A lone tryptophan, with acidic residues close by on the same helix, marks the surface of the target, a CP12 domain-containing protein from Synechococcus elongatus.

Target sequence: MTLTLQDRITEARSEAHQTCATFGKDDPQCRVAWDILEELQAEAAHHPEKTLREKAYRNYCDEFPNADECRMYDV

Starting binder, a nanobody: EVQLQASGGGLVQAGGSLRLSCAASRSDLSGYGIGWYRQAPGKQRELVASILSSGRTFYPDSVKGRFAISRDNAENTVYLQMNSLKPEDTAVYYCNTVEGSAGGFWGQGTQVTVSS

Co-folded model of the target and the binder:
């Protein structure tokens, strides 16, 4: 299954909260988790057409599930 | 799910200022990047300001130096201060999480009209 940028941000936010709860907010793993989230948020803010392209691909593949480009993605 | 309400729009003369508000009713915004977007009739919606979970901000050149986004964690609200307004800033303004904008989920916006 191909995750959208929206899905990746949602997962990264959850991971940041869990990692910081597990290791403490001063731990490098907590810092890295928040940095990953911030990079994904920046991508969504700066390049909305990339996010729109991902959504358009999903919508196209929902309509034409047997198209060659849609058969290259896992379900 | 985060639900955001944009408000504060109105009619203003060129050169004037307005402050827009983006408030969450039930969700803590601390882990979210928030963007302000605008759409004029017949045009695509465009980003005009964003503030990331870290507090880092971004502005396109068309508004840089005139618009300022800020976050008030105590009020769980994000603001857009718009200064030196121009007629080309006339649009419906929307706020959304940056990932919500990608999902195509948009609430009602607030109309900003700048007269010459």
């Amino acid at each position: 299954m191909t995750l959208t940028l929206q899905d990746r941000i949602t997962e990264a936010r959850s991971e940041a909260h869990q990692t910081c709860a597990t290791f403490g907010k001063d731990d490098p793993q907590c810092r890295v988790a928040w940095d990953i989230l911030e990079e994904l948020q920046a991508e969504a803010a700066h390049h909305p057409e990339k996010t729109l392209r991902e959504k358009a691909y999903r919508n196209y593949c929902d309509e034409f599930p047997n198209a060659d480009e849609c058969r290259m993605y896992d379900v | 799910e985060v639900q955001l309400q944009a408000s504060g729009g109105g009619l203003v003369q060129a050169g004037g200022s307005l402050r827009l508000s983006c408030a969450a009713s039930r969700s803590d915004l601390s882990g979210y990047g928030i963007g302000w977007y605008r759409q004029a009739p017949g045009k695509q919606r465009e980003l005009v300001a964003s503030i990331l979970s870290s507090g880092r901000t971004f502005y396109p050149d068309s508004v840089k130096g005139r618009f300022a986004i800020s976050r008030d964690n105590a009020e769980n609200t994000v603001y857009l201060q718009m200064n030196s307004l121009k007629p080309e800033d006339t649009a419906v303004y929307y706020c959304n999480t940056v990932e919500g904008s990608a999902g195509g989920f948009w609430g009602q916006g607030t109309q900003v009209t700048v007269s010459s």

All structures and binding outcomes here come from computation, and none has been measured. Substitutions are always in the binder, whose residues are numbered sequentially, not by an antibody scheme. Each variant is built on, and compared with, the best design so far.

## Positions 31 and 99

The starting binder has no reliable pose, so Gly31 in CDR1 and Glu99 in CDR3 have no known partners. Is p.Gly31Ser + p.Glu99Gly predicted to be an improvement?

No, it is a predicted step backward. The pose stays uncertain, leaving no contacts to explain why.

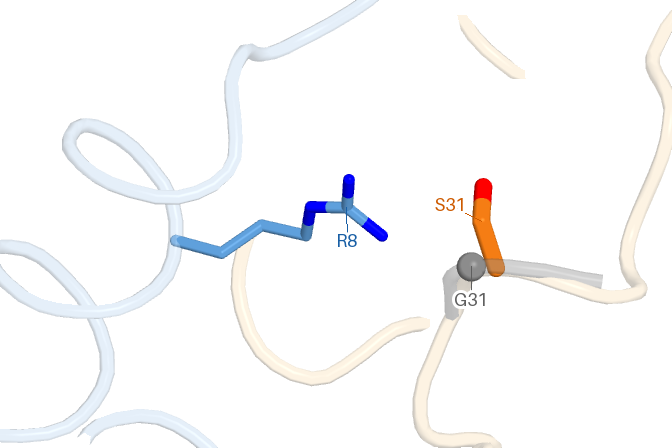
Position 31 is shown near target Arg8 for p.Gly31Ser, with the earlier binder overlaid on the variant's pose (old side chain gray, new orange, target blue). Dashes in these pictures mark polar contacts in a single prediction; the description keeps to bonds found in a majority of the models.

## Positions 32 and 53

Tyr32 in CDR1 and Ser53 in CDR2 also lack assigned contacts. Is the modelled effect of p.Tyr32Ser + p.Ser53Thr on affinity positive, negative or null?

The modelled effect is negative. Losing an aromatic ring may remove useful surface, but no dependable pose supports that guess.

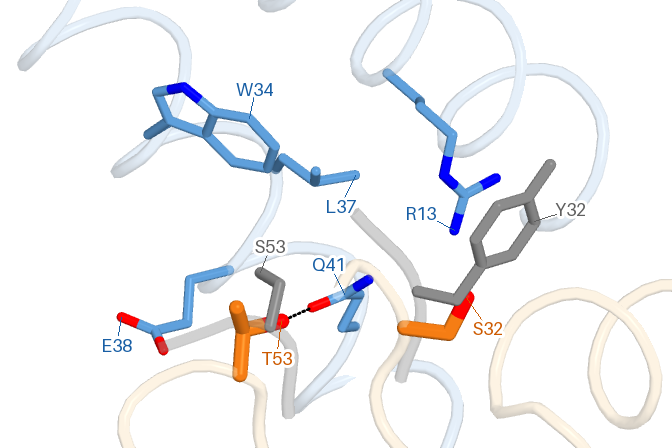
The substitutions p.Tyr32Ser + p.Ser53Thr are shown with target Arg13, Trp34, Leu37, Glu38 and Gln41.

## Positions 50 and 103

Ser50 in CDR2 and Gly103 in CDR3 have no established partners. If we introduce p.Ser50Gly + p.Gly103Ser, should we expect improvement?

No, expect a decline. The binder remains unplaced, so the cause is unclear.

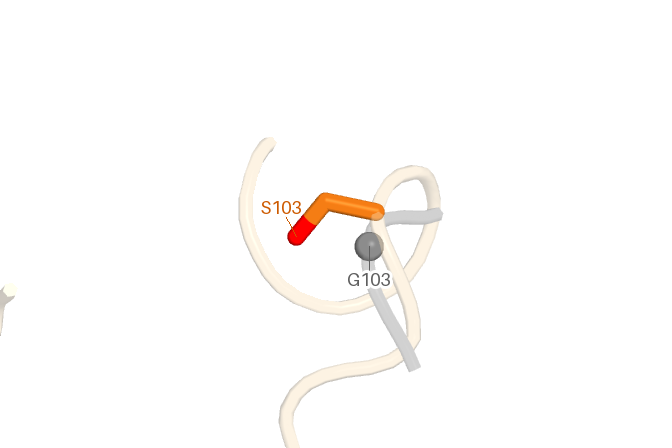
For p.Gly103Ser, the earlier binder is overlaid on the variant's pose, with no target residue near enough to draw.

## Positions 32 and 98

What Tyr32 and CDR3's Val98 touch is unknown. Would you classify p.Tyr32Ala + p.Val98Ile as enhancing, reducing or neutral for predicted affinity?

It reduces predicted affinity, again without a trustworthy pose. Both variants lacking Tyr32 decline, though neither isolates its loss.

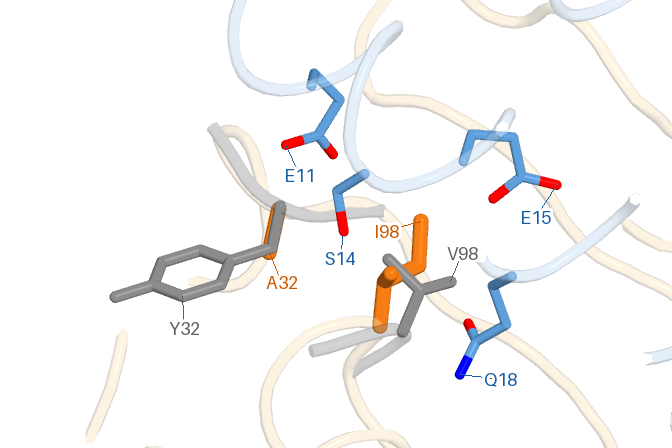
The substitutions p.Tyr32Ala + p.Val98Ile appear with target Glu11, Ser14, Glu15 and Gln18, the earlier binder overlaid on the variant's pose.

## Positions 54, 56 and 58

Ser54, Arg56 and Phe58 lie in CDR2, with no defined contacts. Is the modelled binder improved by p.Ser54Arg + p.Arg56Gln + p.Phe58Leu?

It appears not; predicted binding worsens. A positive charge moves and a ring disappears, but the uncertain pose cannot show which matters.

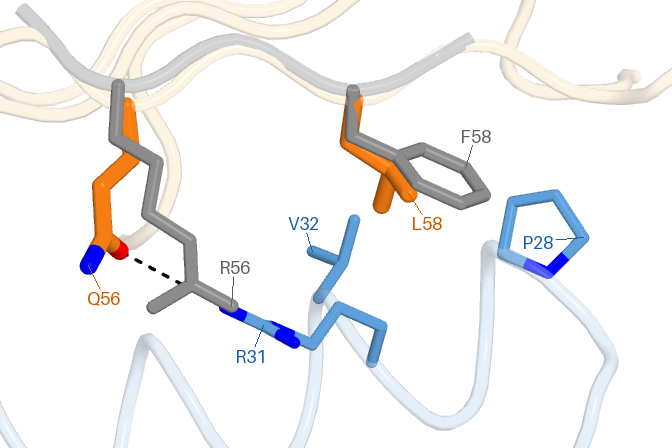
The substitutions p.Arg56Gln + p.Phe58Leu appear with target Pro28, Arg31 and Val32, the earlier binder overlaid on the variant's pose.

## Positions 33 and 103

Gly33 in CDR1 and Gly103 have neither side chains nor known partners. How does p.Gly33Leu + p.Gly103Asp fare in the prediction?

It fares better and becomes the best design so far. A defined pose emerges, with Leu33 resting against target Gln41, while Asp103 finds no lasting partner. Leucine plausibly supplies a packing surface, although replacing either glycine could also stiffen a loop.

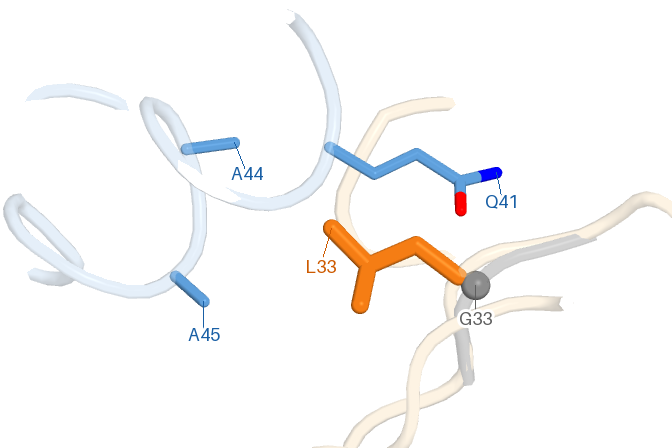
The substitution p.Gly33Leu appears with target Gln41, Ala44 and Ala45, the earlier binder overlaid on the variant's pose.

## CDR2 at 54, 56 and 58

Binder Ser54 now hydrogen-bonds to target Glu38, and Arg56 forms a salt bridge with it. Binder Phe58 lies against target Ala45 and His46. Is p.Ser54Gln + p.Arg56Tyr + p.Phe58Val a predicted improvement?

No, it is a large predicted step backward, and the pose becomes unreliable. Removing both a charge partner and an aromatic contact probably leaves CDR2 poorly anchored.

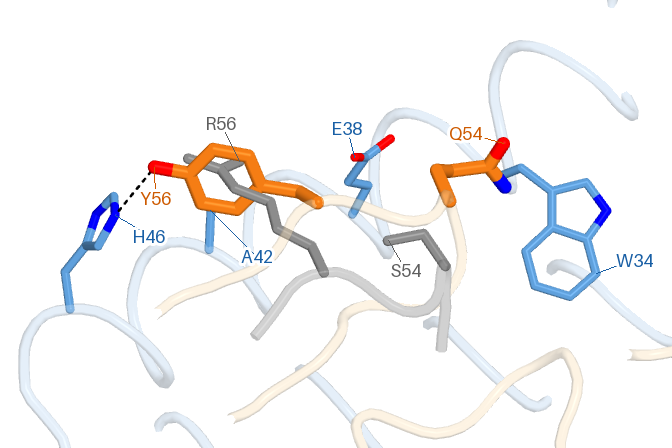
The substitutions p.Ser54Gln + p.Arg56Tyr are shown with target Trp34, Glu38, Ala42 and His46.

## Positions 50, 54 and 102

Binder Ser50 only grazes target Ala45, Ser54 hydrogen-bonds to target Glu38, and CDR3's Ala102 has no steady partner. Is the computed effect of p.Ser50Tyr + p.Ser54Arg + p.Ala102Ile positive, negative or null?

The computed effect is positive, and all three are carried forward. In a shifted pose, Tyr50 covers target Ala42, Ala45 and His46, hydrogen-bonding to the histidine. Arg54 lies along target Trp34, Asp35 and Glu38, forming salt bridges with both acids and a backbone hydrogen bond with Glu38. Ile102 meets target Gln6 and Thr51 and makes a backbone hydrogen bond with Lys55.

Binder Asp103 now engages target Gln6 and Lys55, while binder Trp106 leaves target Leu52. Larger side chains and matched charges probably share the credit. Arg54 featured in an earlier decline, so its context seems to matter.

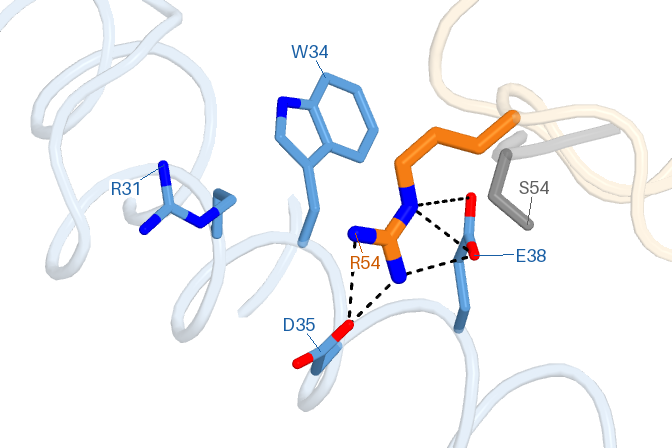
The substitution p.Ser54Arg appears with target Arg31, Trp34, Asp35 and Glu38, the earlier binder overlaid on the variant's pose.

## Positions 54, 58 and 102

Binder Arg54 holds target Trp34, Asp35 and Glu38, Phe58 touches target His46, and Ile102 meets target Gln6, Thr51 and Lys55. Should we expect improvement from p.Arg54Met + p.Phe58Asp + p.Ile102Asp?

No, expect a steep decline. No convincing pose remains. Methionine cannot form salt bridges, and the aspartates put charge where nonpolar side chains sat, so any of them could be responsible.

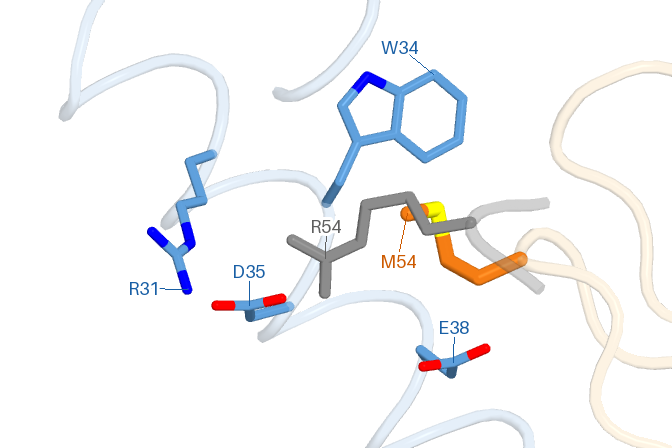
The substitution p.Arg54Met is shown with target Arg31, Trp34, Asp35 and Glu38.

## Positions 31 and 54

Binder Gly31 makes backbone hydrogen bonds with target Arg13 and Gln41, and Arg54 bridges target Asp35 and Glu38. Is p.Gly31Leu + p.Arg54Lys enhancing, reducing or neutral for predicted affinity?

It strongly reduces predicted affinity, and the pose loses definition. Lysine keeps the charge but lacks arginine's flat, multiply hydrogen-bonding tip. That may matter, though Leu31 could equally be the cause.

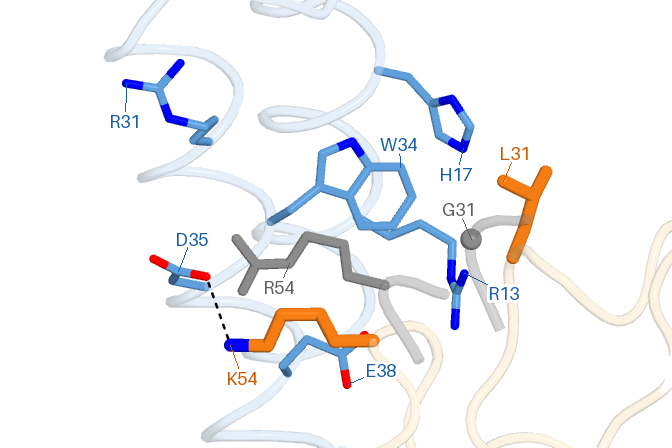
The substitutions p.Gly31Leu + p.Arg54Lys are shown with target Arg13, His17, Arg31, Trp34, Asp35 and Glu38.

## Positions 31 and 33

Binder Gly31 bonds with target Arg13 and Gln41, and Leu33 leans on that same glutamine. Is the modelled binder improved by p.Gly31Leu + p.Leu33Phe?

It appears not; predicted binding is far worse, with no secure pose. Leu31 is common to this decline and the previous one, so it may fit poorly, but Phe33 could also crowd the interface.

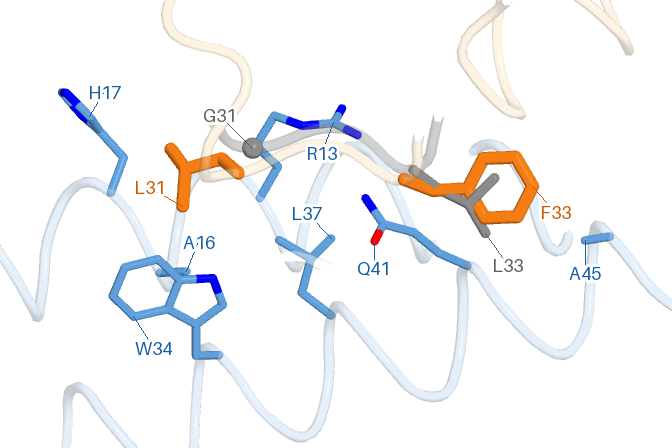
The substitutions p.Gly31Leu + p.Leu33Phe are shown with target Arg13, Ala16, His17, Trp34, Leu37, Gln41 and Ala45.

## Positions 54 and 98

Binder Arg54 spans target Trp34, Asp35 and Glu38, while Val98 nestles against target Gln41, Ala44 and Ala45. How does p.Arg54Ser + p.Val98Leu fare in the prediction?

It fares much worse. The pose shifts, Ser54 keeps just a hydrogen bond to target Glu38, and Leu98 touches only the alanines. Binder Arg56 takes up a salt bridge with Glu38, but Phe58 leaves target His46 and Glu99 leaves target Ile9. The replacement bridge apparently cannot offset these losses.

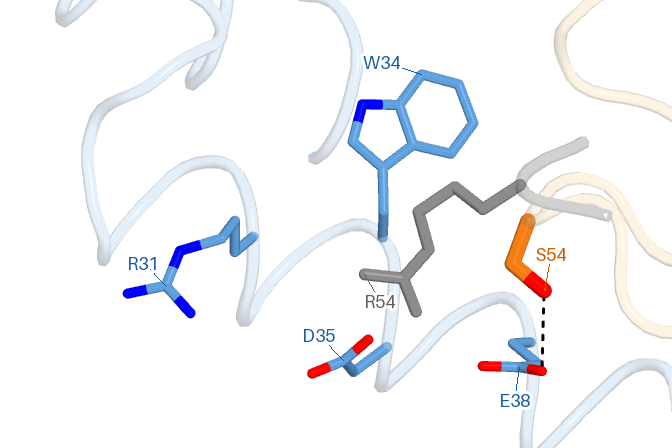
The substitution p.Arg54Ser is shown with target Arg31, Trp34, Asp35 and Glu38.

## Positions 98 and 102

Binder Val98 sits against target Gln41, Ala44 and Ala45, and Ile102 against target Gln6 and Thr51. Is p.Val98Asp + p.Ile102Gln predicted to be an improvement?

No, it is a major predicted setback. As the pose shifts, Asp98 gains a salt bridge with target Arg13 and a hydrogen bond with Gln41, but Gln102 has no stable contact. Despite some new contacts elsewhere, binder Tyr50 loses target His46. The polar gains probably fail to repay the lost nonpolar packing.

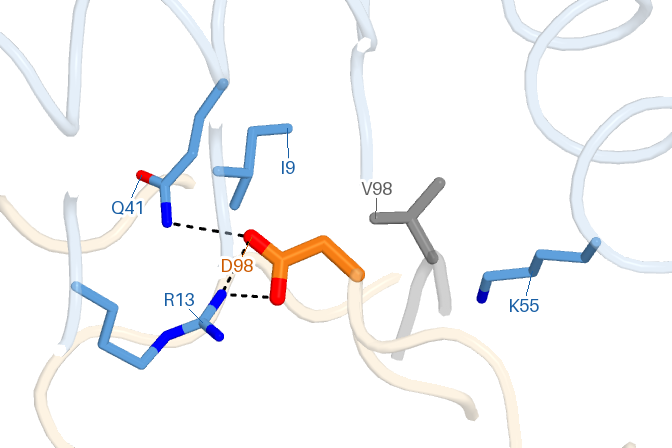
The substitution p.Val98Asp appears with target Ile9, Arg13, Gln41 and Lys55, the earlier binder overlaid on the variant's pose.

## Positions 32 and 54

Binder Tyr32 lies against target Arg13, and Arg54 pairs with target Asp35 and Glu38. Is the modelled effect of p.Tyr32Asp + p.Arg54Tyr positive, negative or null?

The modelled effect is strongly negative, and the binder cannot be placed reliably. Tyrosine offers the acids no positive charge, and aspartate likely cannot replace a ring's broad contact with arginine.

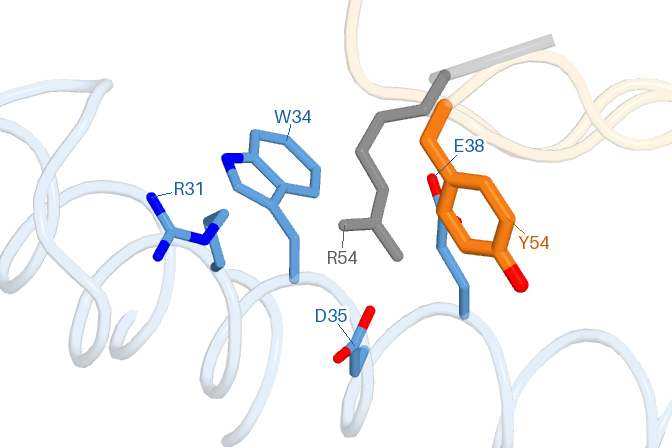
The substitution p.Arg54Tyr appears with target Arg31, Trp34, Asp35 and Glu38, the variant overlaid on the earlier design's pose.

## Positions 33, 99 and 103

Binder Leu33 touches target Gln41. Glu99 touches target Ile9 and pairs with Arg13, while Asp103 hydrogen-bonds to target Gln6 and pairs with Lys55. Should we expect improvement from p.Leu33Glu + p.Glu99Gln + p.Asp103Met?

No, expect a sharp decline. The binder adopts a different pose, where Glu33 forms a salt bridge with target Arg8, Gln99 brushes target Glu11, and Met103 has no regular partner. Neutralizing both CDR3 acids while charging position 33 probably undermines the earlier arrangement.

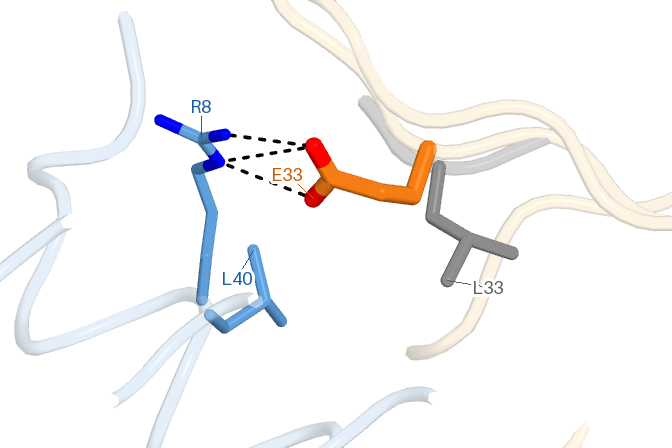
The substitution p.Leu33Glu appears with target Arg8 and Leu40, the earlier binder overlaid on the variant's pose.

## CDR1 at 33, CDR3 at 103

Binder Leu33 rests on target Gln41, and Asp103 links to target Gln6 and Lys55. Is p.Leu33Ala + p.Asp103Phe enhancing, reducing or neutral for predicted affinity?

It greatly reduces predicted affinity. In another pose, Ala33 meets target Ile36 and Phe103 makes no persistent contact. This suggests that leucine, aspartate or both help position the binder.

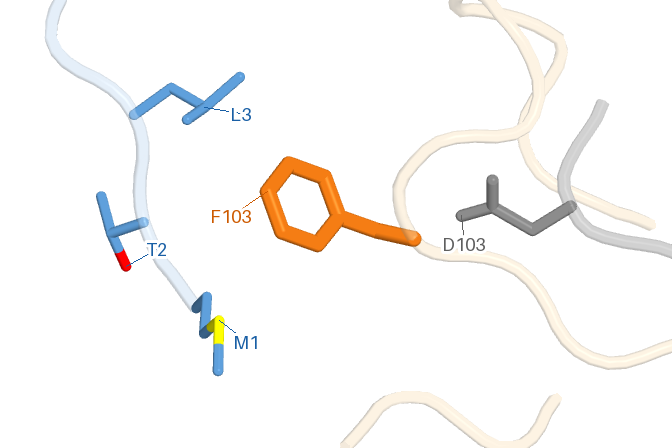
The substitution p.Asp103Phe appears with target Met1, Thr2 and Leu3, the earlier binder overlaid on the variant's pose.

## Positions 31 and 53

Binder Gly31 has backbone hydrogen bonds with target Arg13 and Gln41. Ser53 touches target Trp34 and has a backbone hydrogen bond with Glu38. Is the modelled binder improved by p.Gly31Tyr + p.Ser53Gly?

It appears so; predicted binding improves, and this becomes the best design so far. The backbone bonds survive, and Tyr31 adds packing against target Arg13, Ala16, His17, Trp34 and Leu37. Gly53 gives up the tryptophan contact, binder Arg54 stops packing against target Asp35, and Glu99 leaves target Ile9.

A flat ring may suit this patch better than branched leucine. However, Gly53 may be making room for it, and the leucine variants never had that help.

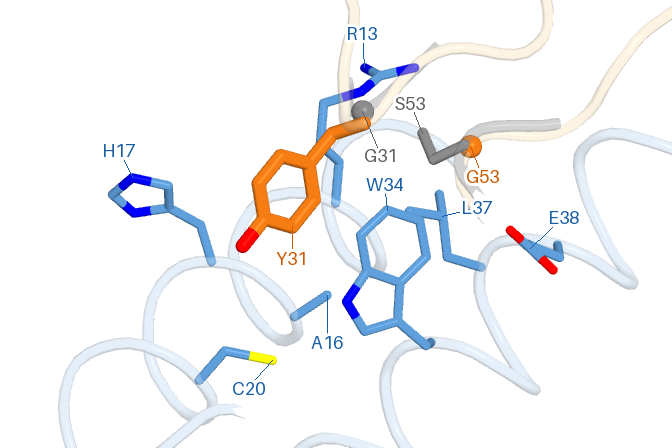
The substitutions p.Gly31Tyr + p.Ser53Gly are shown with target Arg13, Ala16, His17, Cys20, Trp34, Leu37 and Glu38.

## Positions 33 and 52

Binder Leu33 contacts target Gln41, and CDR2's Leu52 contacts target Glu38. How does p.Leu33Phe + p.Leu52Pro fare in the prediction?

It fares far worse. Phe33 reaches target Glu38, Gln41 and Ala42, adding a backbone hydrogen bond with Gln41, but Pro52 scarcely meets Glu38. Binder Arg54 loses its packing and salt bridge with Glu38, and Phe58 leaves target His46. Proline may distort CDR2, or the larger ring may displace it.

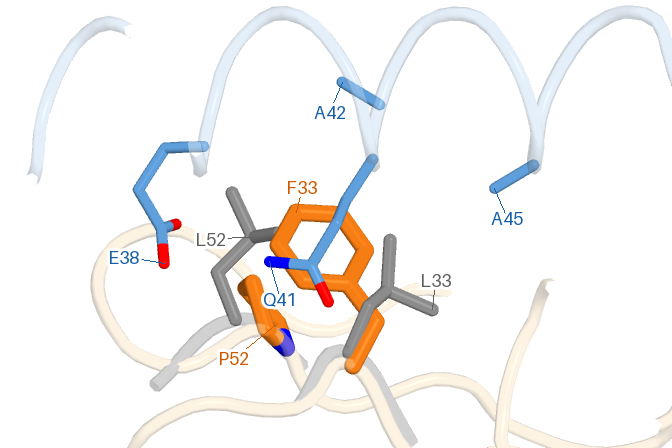
The substitutions p.Leu33Phe + p.Leu52Pro are shown with target Glu38, Gln41, Ala42 and Ala45.

## What the target asks of a binder

The best design overall carries p.Gly31Tyr + p.Gly33Leu + p.Ser50Tyr + p.Ser53Gly + p.Ser54Arg + p.Ala102Ile + p.Gly103Asp. It is predicted to bind far better than the start, with a confidently modelled interface.

Final sequence: EVQLQASGGGLVQAGGSLRLSCAASRSDLSYYLIGWYRQAPGKQRELVAYILGRGRTFYPDSVKGRFAISRDNAENTVYLQMNSLKPEDTAVYYCNTVEGSIDGFWGQGTQVTVSS

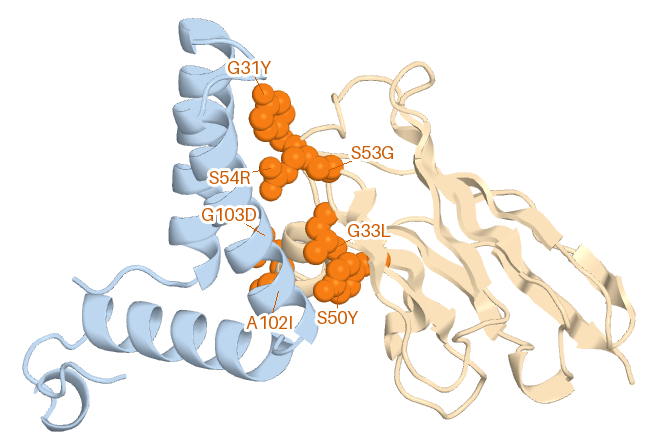
The final complex shows the target in pale blue and the binder in pale orange, with side chains that differ from the start as orange spheres.

The predictions favor aromatic cover on the target's helices: binder Tyr31, paired with Gly53, at the patch around target Trp34, Tyr32 against target Arg13, and Tyr50 and Phe58 at target His46. They favor aliphatic side chains too, with binder Leu33 on target Gln41, Leu52 on target Glu38, Val98 on target Ala44 and Ala45, and Ile102 on target Thr51. Complementary charges complete the interface: binder Arg54 faces target Asp35 and Glu38, Glu99 faces target Arg13, and Asp103 faces target Lys55.

Because substitutions always come in groups, single-position preferences remain inferences. With that caution, the predictions favor keeping those charges and avoiding leucine at binder position 31, phenylalanine or alanine at 33, proline at 52, and acids at the packing positions 32, 33, 58, 98 and 102.